Student: The target is a reductase from Lentilactobacillus: MLYQYRKDYEKITMGLFSLVSELQNMDLVAQEMSWYAAKDDRLIYLWRDPSNNWSGLVGIELQGNQLLVHQLVLTPQSVSQGNYNRIFDDLQDLYPKYQIVVGFENRAAWEKWENAINHA

The starting nanobody is: EVQLVESGGGLVKPGGSLRLSCAASGFTGSFFIMAWFRQAPGKEREFVSAIAVNGFAFYVDSVKGRFTISRDNAKNSLYLQMNSLRAEDTAVYYCAANTKGLSSAGEFDYWGQGTLVTVSS

Tutor: All structures and binding effects here are computational predictions, not experimental measurements.

Student: Numbering each chain sequentially, what does the nanobody mutation F58L do?

Tutor: Predicted affinity decreases. In CDR2, F58 lies against target G15, L16, L19 and T75, whereas the leucine candidate cannot be placed reliably. The broad ring probably covers this patch better. The starting design remains the baseline.

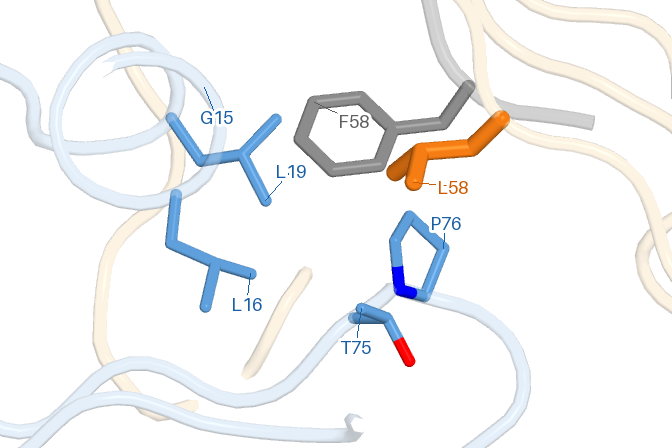
F58L near target G15, L16, L19 and T75, with the old side chain gray, the new one orange and target residues blue. Only one of the repeated predictions is pictured each time, with dashes for its possible hydrogen bonds; some don't hold up in repeat predictions, and the text doesn't count them.

Student: What about F32H, N54F and A57T?

Tutor: This candidate outperforms in silico and becomes the baseline. In CDR1, H32 gives up contact with target L19 but hydrogen-bonds to the target's S18 backbone. In CDR2, N54 meets only target M26, while F54 also covers S18, Q24, N25 and V29, plausibly burying more surface. Position 57 makes no lasting contact either way. No mutation can be credited alone.

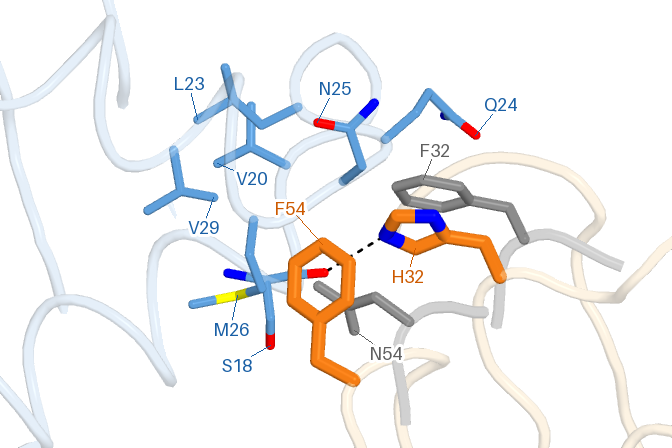
F32H and N54F near target S18, Q24, N25, M26 and V29.

Student: And F54W, F56W and F58H?

Tutor: The calculation strongly disfavors them, and no dependable complex emerges. In the baseline, F56 rests on target M14, G15 and S18, and F58 on target L19, T75 and P76. Tryptophans may be too bulky and histidine too polar.

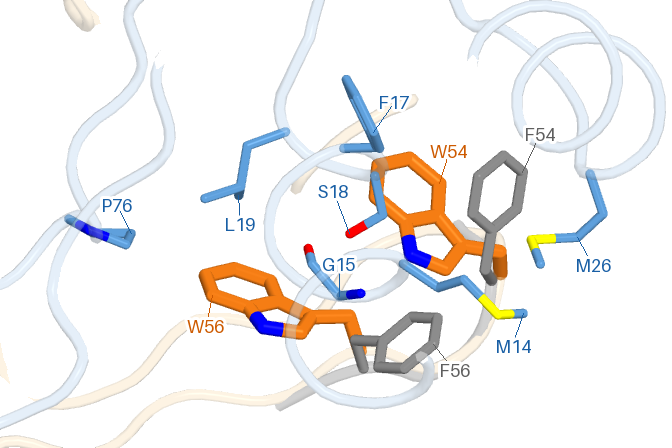
F54W and F56W overlaid on the baseline pose, near target M14, S18 and M26.

Student: How do Y59T, G101L and S104I fare?

Tutor: Predicted affinity decreases sharply. Baseline Y59 grazes target Q77; in CDR3, G101 skims target L19, V20 and S21, and the S104 backbone hydrogen-bonds to target Y84. The new contacts are uncertain, but leucine may not fit where glycine does.

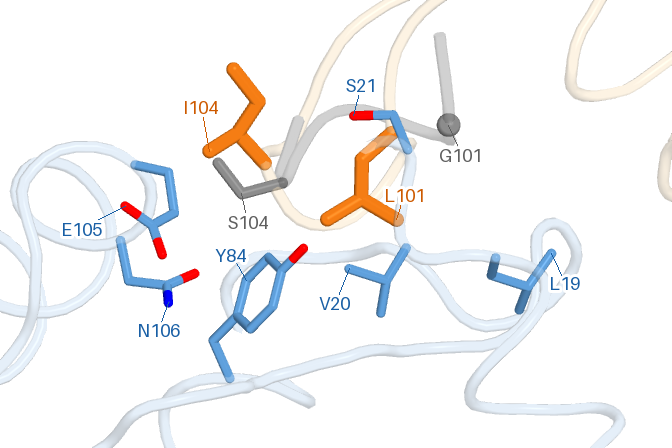
S104I and G101L near target L19, S21 and Y84.

Student: What happens with F54L, F58R and S104D?

Tutor: They are expected to hurt considerably. The candidate's placement is unresolved, but it removes two contacting rings and adds charges that may be costly to bury.

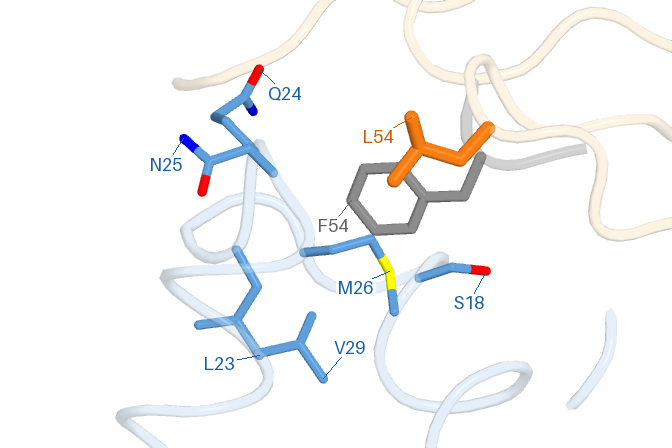
F54L overlaid on the baseline pose, near target S18, M26 and V29.

Student: And I33F, F56E and F58L?

Tutor: The predicted effect is strongly negative, with no trustworthy binding geometry. I33, which touches target L19 from CDR1, grows larger, and two CDR2 rings disappear. Glutamate seems ill suited to the largely nonpolar patch at target M14 and G15.

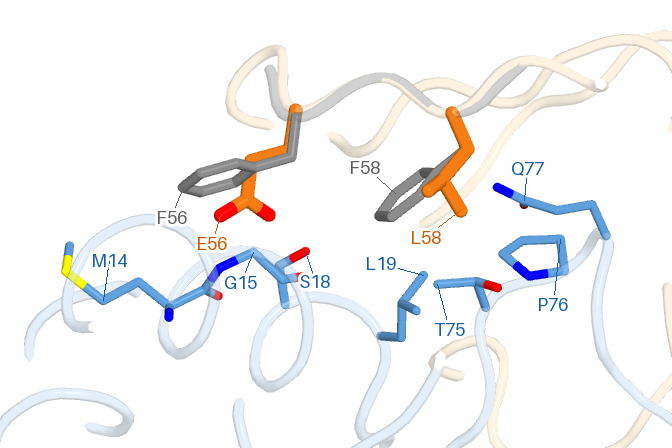
F56E and F58L overlaid on the baseline pose, near target M14, G15, L19 and P76.

Student: What does S104K do alone?

Tutor: Predicted affinity increases greatly, making this the baseline. Lysine keeps serine's backbone hydrogen bond to target Y84, lies along target Y84 and E105, and adds hydrogen bonds to the target's N106 and L72 backbone. Its long chain probably supplies packing while carrying the amino group to partners beyond serine's reach. Binder L102 also gains contact with target L19.

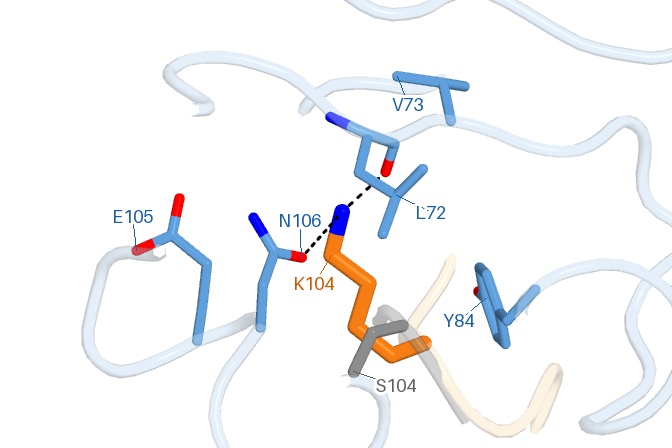
S104K near target L72, Y84, E105 and N106.

Student: How about L102R?

Tutor: It underperforms badly in silico. L102 nestles against target L19 and P76 and shares a backbone-to-backbone hydrogen bond with L19. Arginine holds no stable contact, suggesting that this hydrophobic spot rejects a long, charged side chain. Despite some new packing elsewhere, binder Y59 and D61 lose their hydrogen bonds to target Q77 and N53.

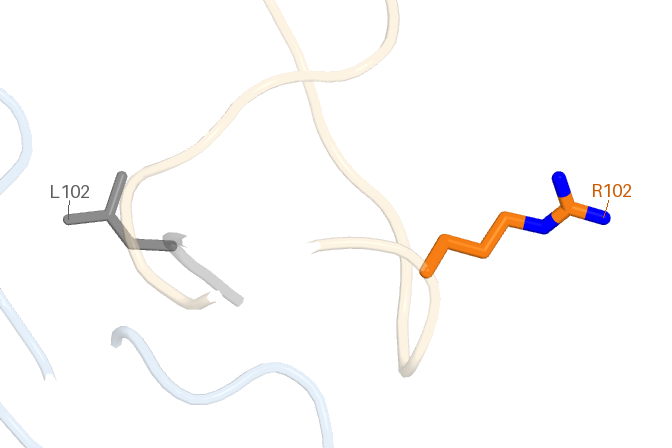
L102R, with the baseline binder overlaid on the candidate's pose.

Student: What of F54I, F56T and K104P?

Tutor: They are heavily disfavored by the calculation. I54 loses target Q24 and V29, while T56 hydrogen-bonds to target S18 but loses M14. P104 retains the backbone bond to target Y84 without lysine's bonds to L72 and N106. The shorter side chains apparently reach too little of the site.

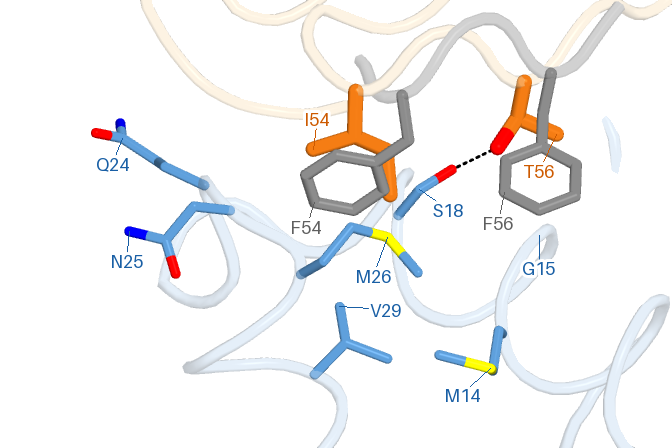
F54I and F56T near target M14, S18, Q24 and V29.

Student: What does F58L do on this baseline?

Tutor: Predicted affinity decreases steeply. Leucine still meets target T75 and P76 but loses L19, and binder A52 and V53 both let go of target S18. The ring probably bridges the patch and steadies the rest of CDR2.

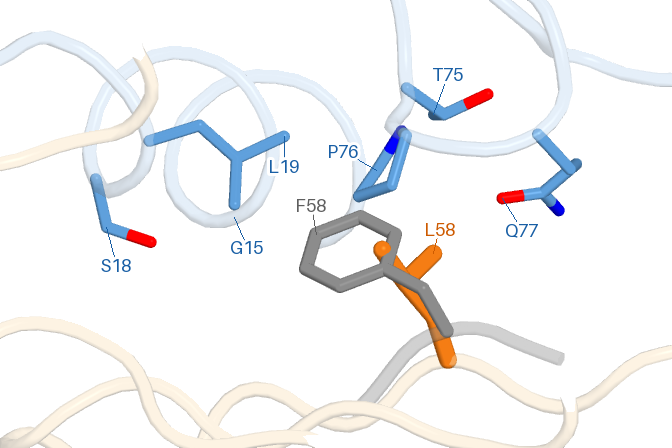
F58L near target L19, T75 and P76.

Student: And A50R, F56W and L102F?

Tutor: This candidate greatly underperforms in silico and has no well-defined placement. In CDR2, A50 only brushes target P76, while F56 and L102 already sit against the target. Enlarging all three may crowd the interface.

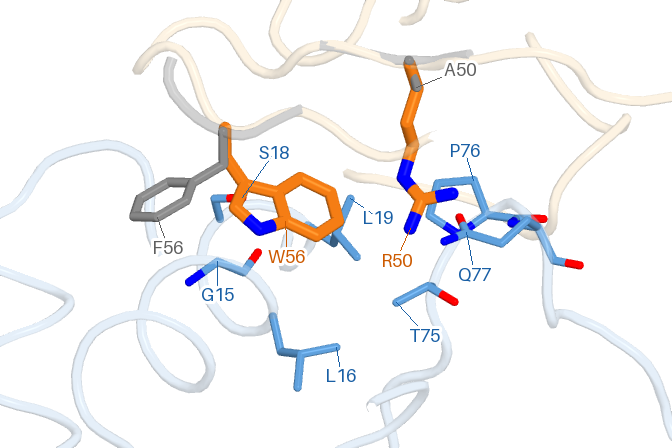
F56W and A50R overlaid on the baseline pose, near target G15, L19 and P76.

Student: How does A50F fare?

Tutor: It is expected to hurt substantially. The new ring reaches target L19, but binder F58 loses that same residue, and binder A52 and V53 lose target S18. Although other contacts form, the bulk seems to displace well-placed neighbors.

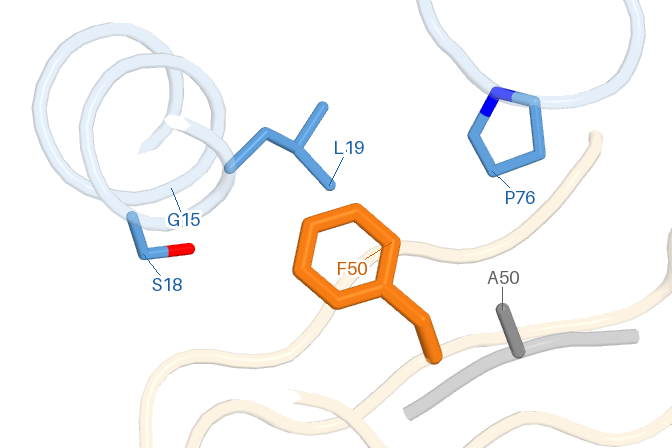
A50F near target S18, L19 and P76.

Student: What about G106Y in CDR3?

Tutor: Its predicted effect is very negative. Glycine scarcely reaches target V79, whereas tyrosine presses against both V79 and P76. However, binder K104 loses its bond to target L72, and binder V53 loses target S18. Filling this space may shift the binder off more valuable contacts.

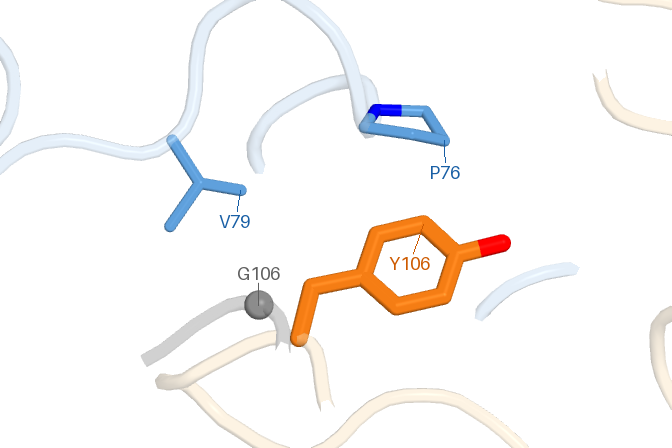
G106Y near target P76 and V79.

Student: And F54H, L102I and G106I?

Tutor: The calculation disfavors them by a wide margin. H54 gains a hydrogen bond to the target's L23 backbone but loses V29. I102 disengages, I106 takes over target L19 and P76, and binder K104 loses its bonds to target L72 and N106. CDR3 appears to need particular shapes as well as hydrophobicity.

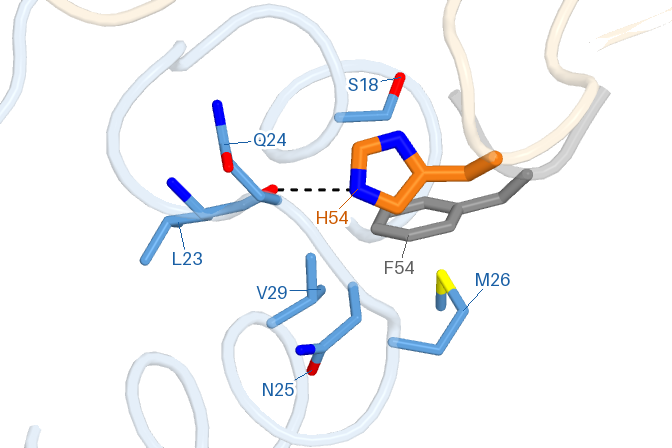
F54H near target L23, M26 and V29.

Student: What comes of A52S, F58S and G101S?

Tutor: Predicted affinity decreases markedly, and the binding mode is unclear. Baseline A52 touches target S18, and the G101 backbone hydrogen-bonds to target S21. Serines could disturb these close fits, and S58 is probably too small to replace a ring.

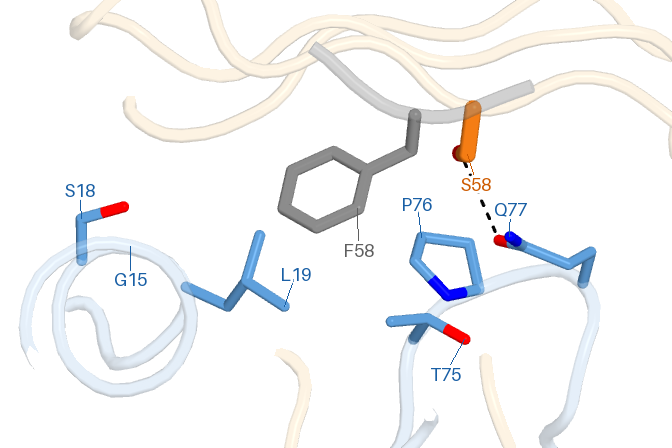
F58S near target L19, T75 and P76.

Student: How about A50V, G101P and L102Y?

Tutor: They are expected to hurt severely, leaving no credible arrangement to inspect. Proline restricts the backbone and lacks an amide hydrogen, which might disrupt the bond to target S21. Valine and tyrosine may crowd the area around target P76.

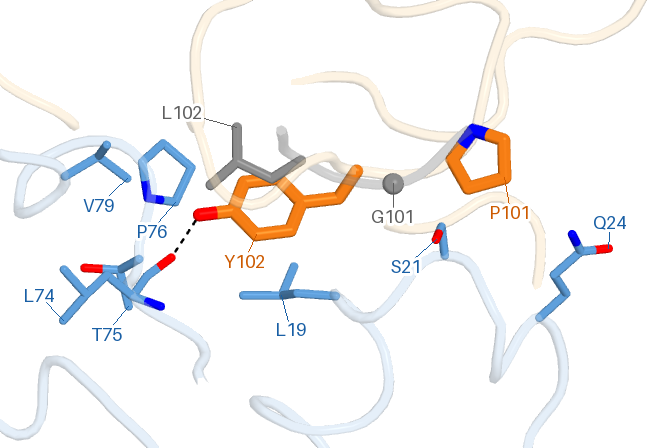
L102Y and G101P near target L19, S21 and P76.

Student: And I33M, F58H and G101P?

Tutor: The predicted effect is large and negative. Baseline I33 only lightly contacts target L19 and P76, so losing F58's hydrophobic ring or G101's flexibility seems a likelier cause. Without a reliable structure, contacts cannot settle it.

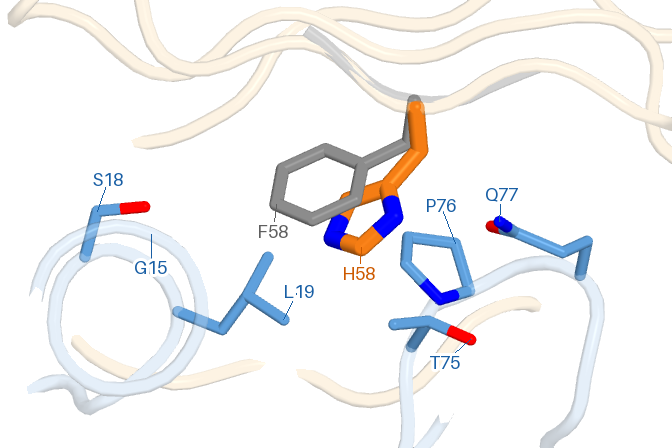
F58H overlaid on the baseline pose, near target L19, T75 and P76.

Student: What do F54E, F58V and K100Q do?

Tutor: They underperform substantially in silico. E54 keeps only target N25 and M26, and V58 only target T75. Position 100 in CDR3 grazes target S21 either way, so the lost aromatic coverage is the more plausible explanation.

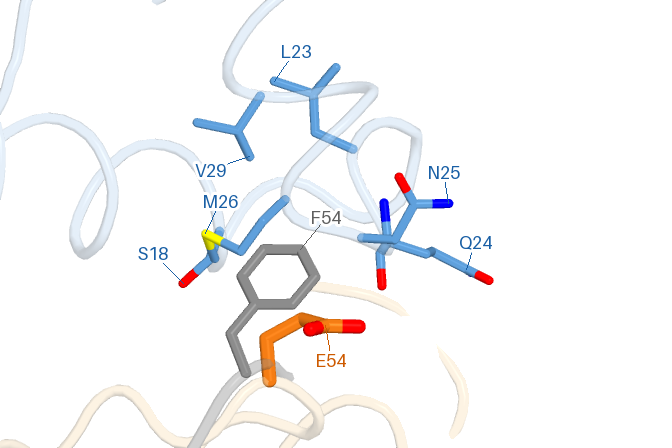
F54E near target S18, N25, M26 and V29.

Student: Which design is best overall?

Tutor: The one carrying F32H, N54F, A57T and S104K, which far outperforms the start in silico and has a confidently predicted interface: EVQLVESGGGLVKPGGSLRLSCAASGFTGSFHIMAWFRQAPGKEREFVSAIAVFGFTFYVDSVKGRFTISRDNAKNSLYLQMNSLRAEDTAVYYCAANTKGLSKAGEFDYWGQGTLVTVSS

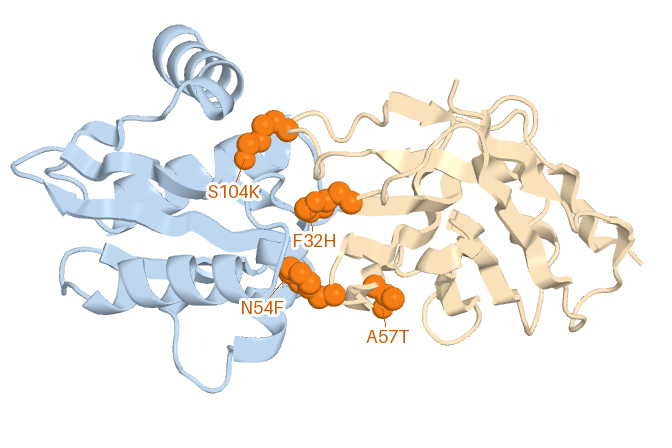
The final complex, with the target pale blue, the binder pale orange and the mutated side chains as orange spheres.

Student: What does this target want from a binder?

Tutor: The predictions favor three phenylalanines in CDR2: F54 over target S18, Q24 to M26 and V29; F56 against target M14, G15 and S18; and F58 spanning target L19, T75 and P76. Of these, only F58 is tested alone. In CDR3, they favor leucine at 102 against target L19 and P76, and lysine at 104 reaching target L72, Y84, E105 and N106.

Around this core, binder H32 hydrogen-bonds to the target backbone at S18 and V20, and framework F47 rests on target P76 and Q77. Binder Y59, D61 and G101 hydrogen-bond to target Q77, N53 and S21, respectively.

The calculations also favor keeping binder A50 and G106 small, and probably G101 too. They argue against shrinking the rings or making them polar, putting arginine at 102, and adding bulk that gains contacts at the expense of existing ones.